Client: The target is the DNA mismatch repair protein MutT from Actinomycetota: MSEQIVLAAGGIIRNNSNEFLVIHRSKYDDWSFPKGKLDHGEELEECALREVHEETGFYCELRDFLGTVAYVDRKGREKKVYYWQMKILDGYFQENSEVDAIDWLHKAQALEILSYSHDRELLTQISST

My starting nanobody, numbered sequentially along the chain, is: QVQLQESGGGLVQAGGSLRLSCVASGRTFSDSDDVWFRQAPGKERKFVAAIDARGTLYAESVKGRFTISRDNAKNTVHLQMNSLKPEDTAVYYCHSWEKGTGLGYWGKGTQVTVSS

Consultant: All structures and binding outcomes here come from computational prediction, not measurement.

Client: How would you describe the impact of L57Y on binding?

Consultant: Strongly negative, by prediction. The binder's L57, in CDR2, nestles against the target's L7, L44 and Y82. With tyrosine, no reliable binding mode emerges, so I infer that this hydrophobic patch suits leucine better than a larger ring with a polar tip. We keep the starting design.

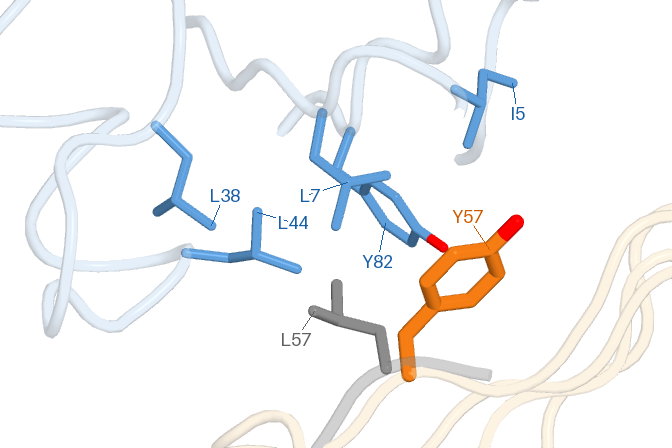
L57Y near target I5, L7, L38, L44 and Y82, with the old side chain gray, the new one orange and target residues blue. Each close-up shows one of several predicted models, with close polar atoms joined by dashes; only those that persist from model to model count as bonds in the text.

Client: Tell me plainly whether W97Q helps or harms binding.

Consultant: It helps greatly, the predictions say. The binder's W97, in CDR3, lies against target G67, T68 and Q125 and hydrogen-bonds to the T68 backbone. Glutamine keeps that bond and the G67 contact, and adds a hydrogen bond to the T68 side chain. A slim amide seems a better partner for this strand than a bulky ring. This becomes the current lead.

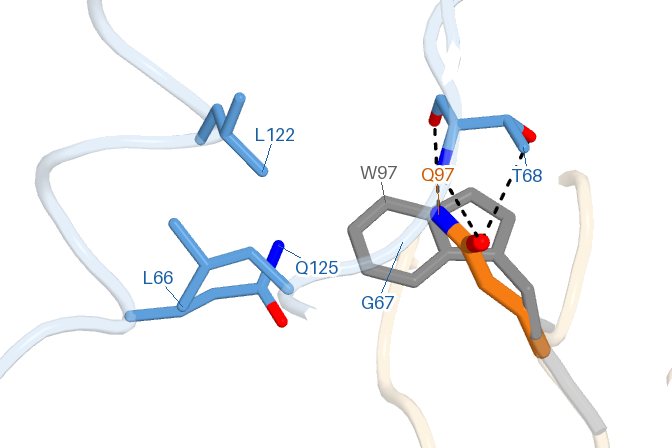
W97Q beside target G67, T68 and Q125.

Client: I'm thinking about G102F for the next round. Worth it?

Consultant: Probably, yes. A gain in binding is predicted. The binder's G102, in CDR3, offers only a backbone hydrogen bond to target Q125. Phenylalanine retains it and settles among target L66, G67, T68, V69, Y83, L122, Q125 and I126, apparently filling a largely hydrophobic pocket between strands and a helix. The binder's L103 also gains contact with target L66, while its Q97 loses touch with G67. G102F joins the current lead.

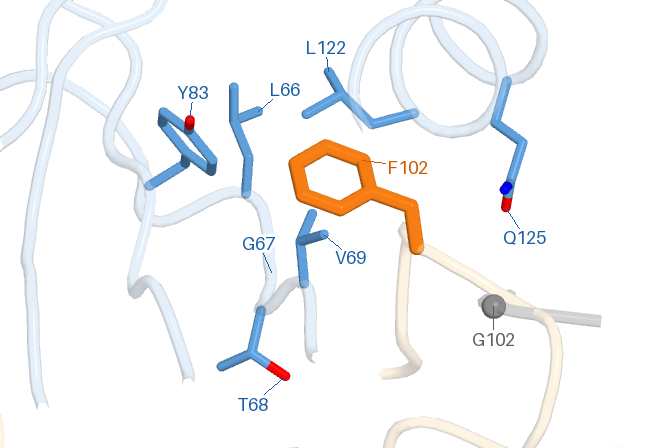
G102F among target L66, V69, Y83, L122 and Q125.

Client: Is the F102S variant going to bind the target worse?

Consultant: Yes, worse, as modelled. Serine touches target L122 and hydrogen-bonds to its backbone, but gives up the ring's other contacts. The binder's R54 also loses its packing against target E78. The new bond seems poor compensation for an emptied pocket, so F102 stays.

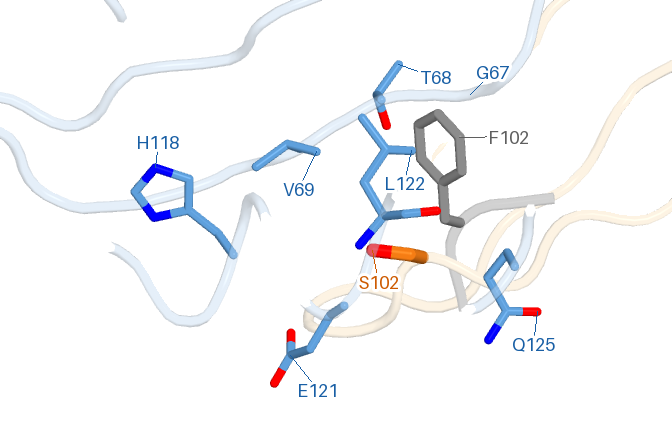
F102S near target V69, L122 and Q125.

Client: Could you estimate whether D33K strengthens, weakens or preserves binding?

Consultant: It weakens it sharply, by this estimate. The binder's D33, in CDR1, hydrogen-bonds to target T68 and forms a salt bridge with K80. Lysine loses both and merely rests against T68. Placing a positive charge near K80 probably adds repulsion. The current lead is unchanged.

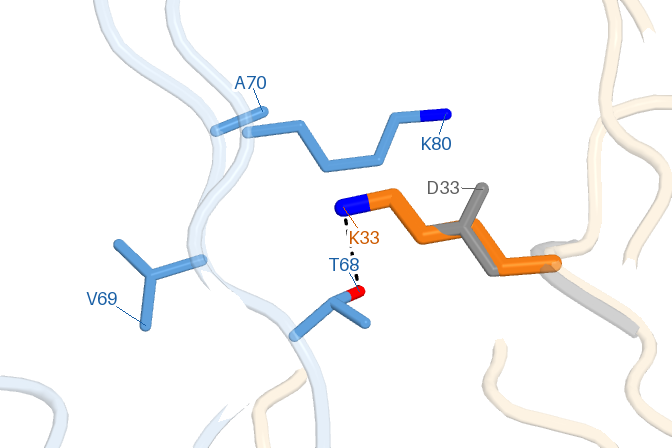
D33K near target T68 and K80.

Client: What impact would F102N have?

Consultant: Negative, most likely. Asparagine only grazes target E121, L122 and Q125, abandoning the pocket that phenylalanine fills. Elsewhere, the binder's Q97 loses its hydrogen bond to the T68 side chain and its L103 leaves target L66, though its A50 gains contact with target Y82. A small polar group again seems ill suited here, and we keep F102.

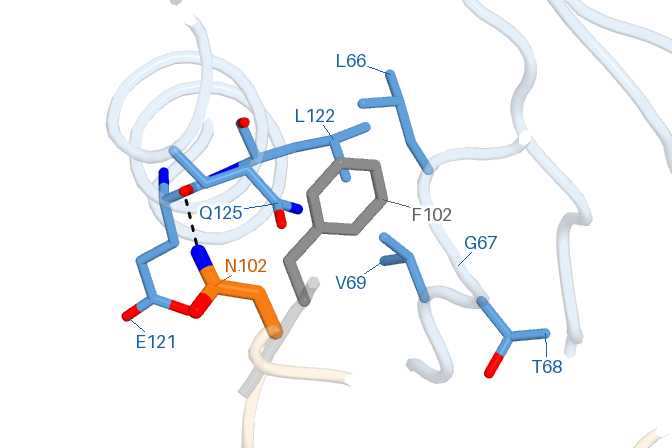
F102N near target E121, L122 and Q125.

Client: Does T101S help or harm?

Consultant: Neither, really, in the predictions. The binder's T101, in CDR3, just brushes target T68 and Q125, and serine brushes only Q125. The missing methyl group seems to contribute little, and the current lead keeps T101.

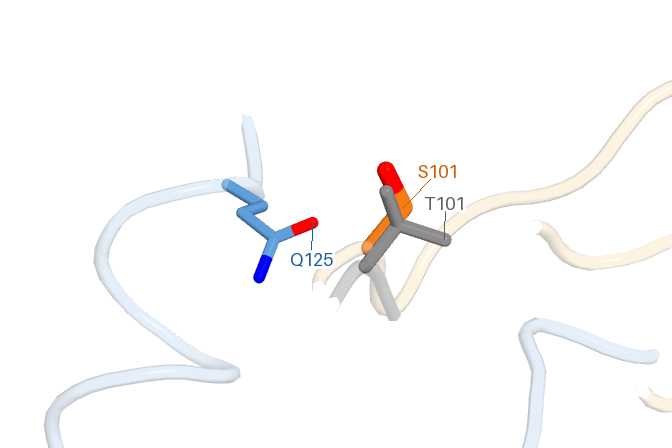
T101S beside target Q125.

Client: What about F102Y? Worth it?

Consultant: Probably not; binding is predicted to fall. Tyrosine contacts target V69, E121, L122 and Q125, but loses phenylalanine's contacts with L66, G67, T68, Y83 and I126, along with the backbone bond to Q125. The binder's Q97 also loses its side-chain bond to target T68, and its R54 no longer lies against target E78. I infer that the hydroxyl prevents the ring from seating in the same way, so being aromatic is not enough. F102 remains.

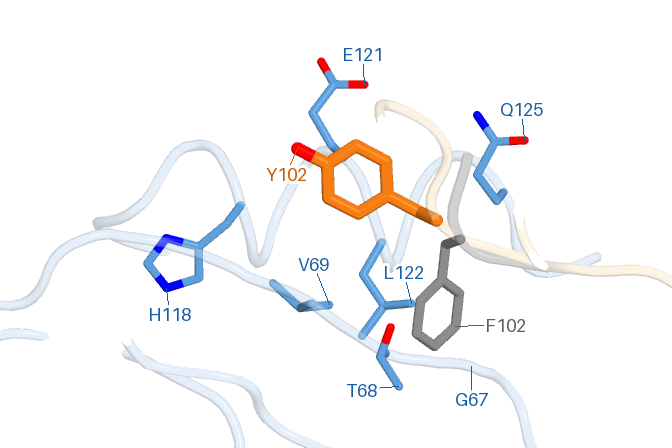
F102Y near target V69, E121, L122 and Q125.

Client: Will the D52K variant bind worse?

Consultant: Yes, much worse, by prediction. The binder's D52, in CDR2, forms a salt bridge with target K80, and with lysine the complex has no dependable modelled arrangement. Reversing the charge plausibly turns attraction into repulsion. We keep D52.

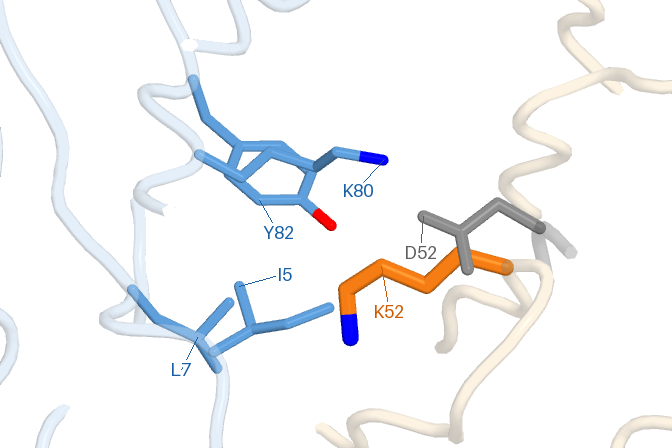
D52K near target K80 and Y82.

Client: What's your best estimate for D33T: stronger, weaker or preserved binding?

Consultant: Stronger, by this estimate. Threonine gives up aspartate's salt bridge with target K80 and its hydrogen bond to T68, but hydrogen-bonds to K80 and sits against it. The binder's A50 also gains contact with target Y82. With the binder's D52 already pairing with K80, a compact neutral partner may fit better than another acid, though the contacts alone don't settle why. D33T enters the current lead.

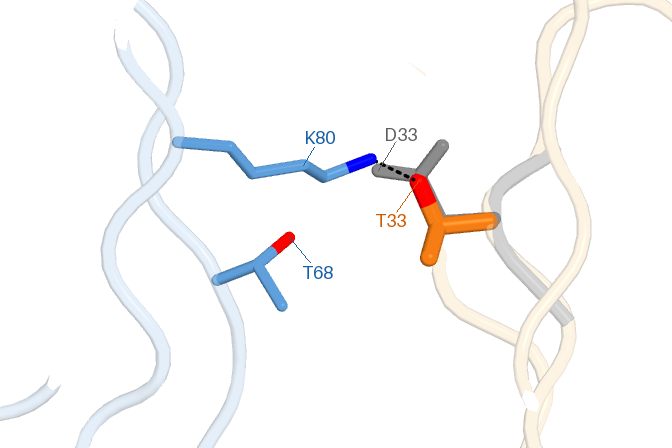
D33T beside target T68 and K80.

Client: How would you describe the impact of R54K?

Consultant: Negligible, most likely. The binder's R54, in CDR2, lies against target I5 and E78 and forms a salt bridge with E78. Lysine loses the packing with E78 but preserves the bridge and the I5 contact, suggesting that either long, positive side chain serves. The current lead retains R54.

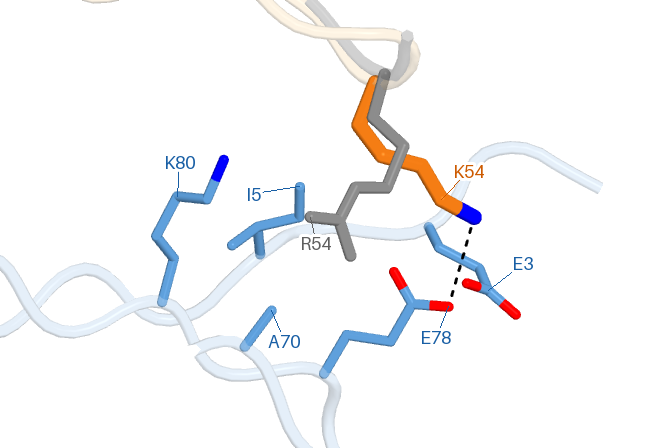
R54K near target I5 and E78.

Client: Plainly, does G55S help or harm?

Consultant: Neither, as computed. The binder's G55, in CDR2, skims target M1 and S2. Serine skims I5 instead, while the binder's R54 loses its contact there. This edge of the interface seems to tolerate a small side chain without rewarding it, so G55 stays.

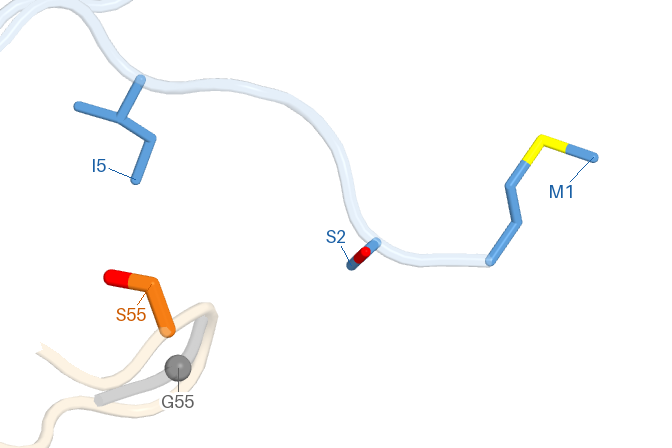
G55S near target M1, S2 and I5.

Client: I'm considering Q97R. Is it worthwhile?

Consultant: Probably not; a large drop in binding is predicted. The binder's Q97 sits against target T68 and hydrogen-bonds to both its backbone and side chain. Arginine yields no trustworthy docking, so any explanation is tentative. It is longer, cannot accept hydrogen bonds as glutamine's amide does, and may bring positive charge toward target K80. We keep Q97.

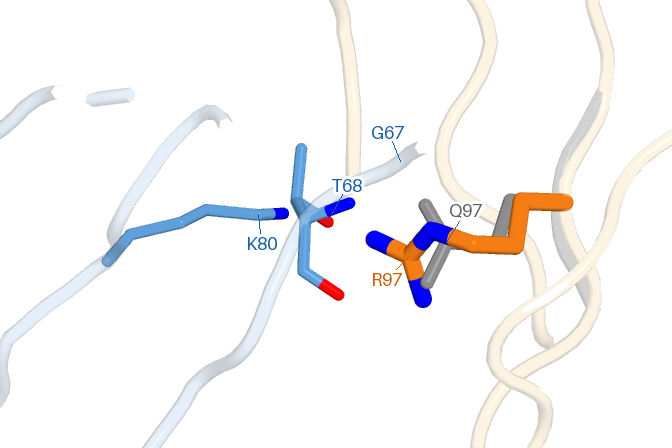
Q97R laid onto the earlier design's pose, near target G67, T68 and K80.

Client: Is the T101Q variant going to bind worse?

Consultant: No, about equally, in the model. Like threonine, glutamine makes only glancing contact with target T68 and Q125, and the binder's L103 loses its contact with Q125. A longer polar side chain apparently finds nothing more to grip, so T101 stays.

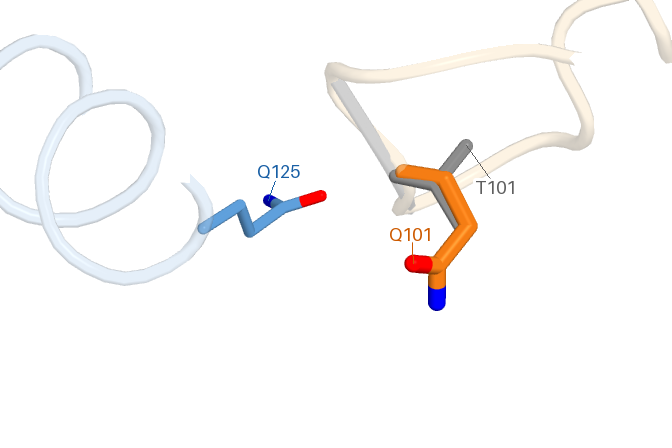
T101Q beside target Q125.

Client: Would T56H strengthen, weaken or preserve binding?

Consultant: Preserve it, by this estimate. The binder's T56, in CDR2, has only faint contact with target M1, and histidine has no consistent contact at all. There seems little to lose here, and the current lead is unchanged.

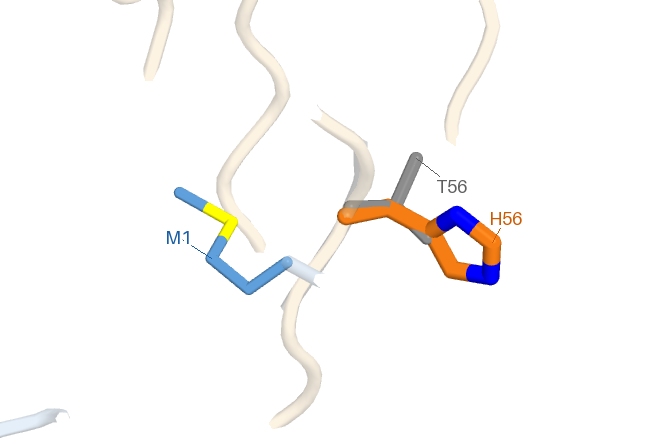
T56H near target M1.

Client: Which design comes out best overall?

Consultant: D33T/W97Q/G102F, which has a confidently modelled interface and is predicted to bind far better than the start: QVQLQESGGGLVQAGGSLRLSCVASGRTFSDSTDVWFRQAPGKERKFVAAIDARGTLYAESVKGRFTISRDNAKNTVHLQMNSLKPEDTAVYYCHSQEKGTFLGYWGKGTQVTVSS

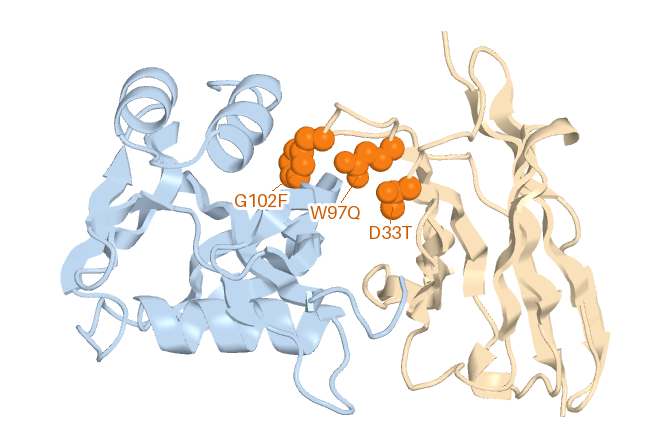
The final complex, with the target pale blue, the binder pale orange and side chains that differ from the start as orange spheres.

Client: So what does this target want from a binder?

Consultant: The predictions favor phenylalanine at binder position 102, filling the pocket around target V69, Y83 and L122, and glutamine at 97, hydrogen-bonding to target T68. They favor leucine at 57 against the target's L7, L44 and Y82. Target K80 is best served by aspartate at 52 and threonine at 33, while target E78 accepts arginine or lysine at 54.

The binder's F37, H95 and W106 also contact target F65, and its F47 and E60 engage the stretch around target E43 to E45, though no edit tests them.

The predictions argue against lysine at binder position 33 or 52, arginine or tryptophan at 97, tyrosine at 57, and glycine, serine, asparagine or tyrosine at 102. The edits tried at the peripheral positions 55, 56 and 101 make little predicted difference.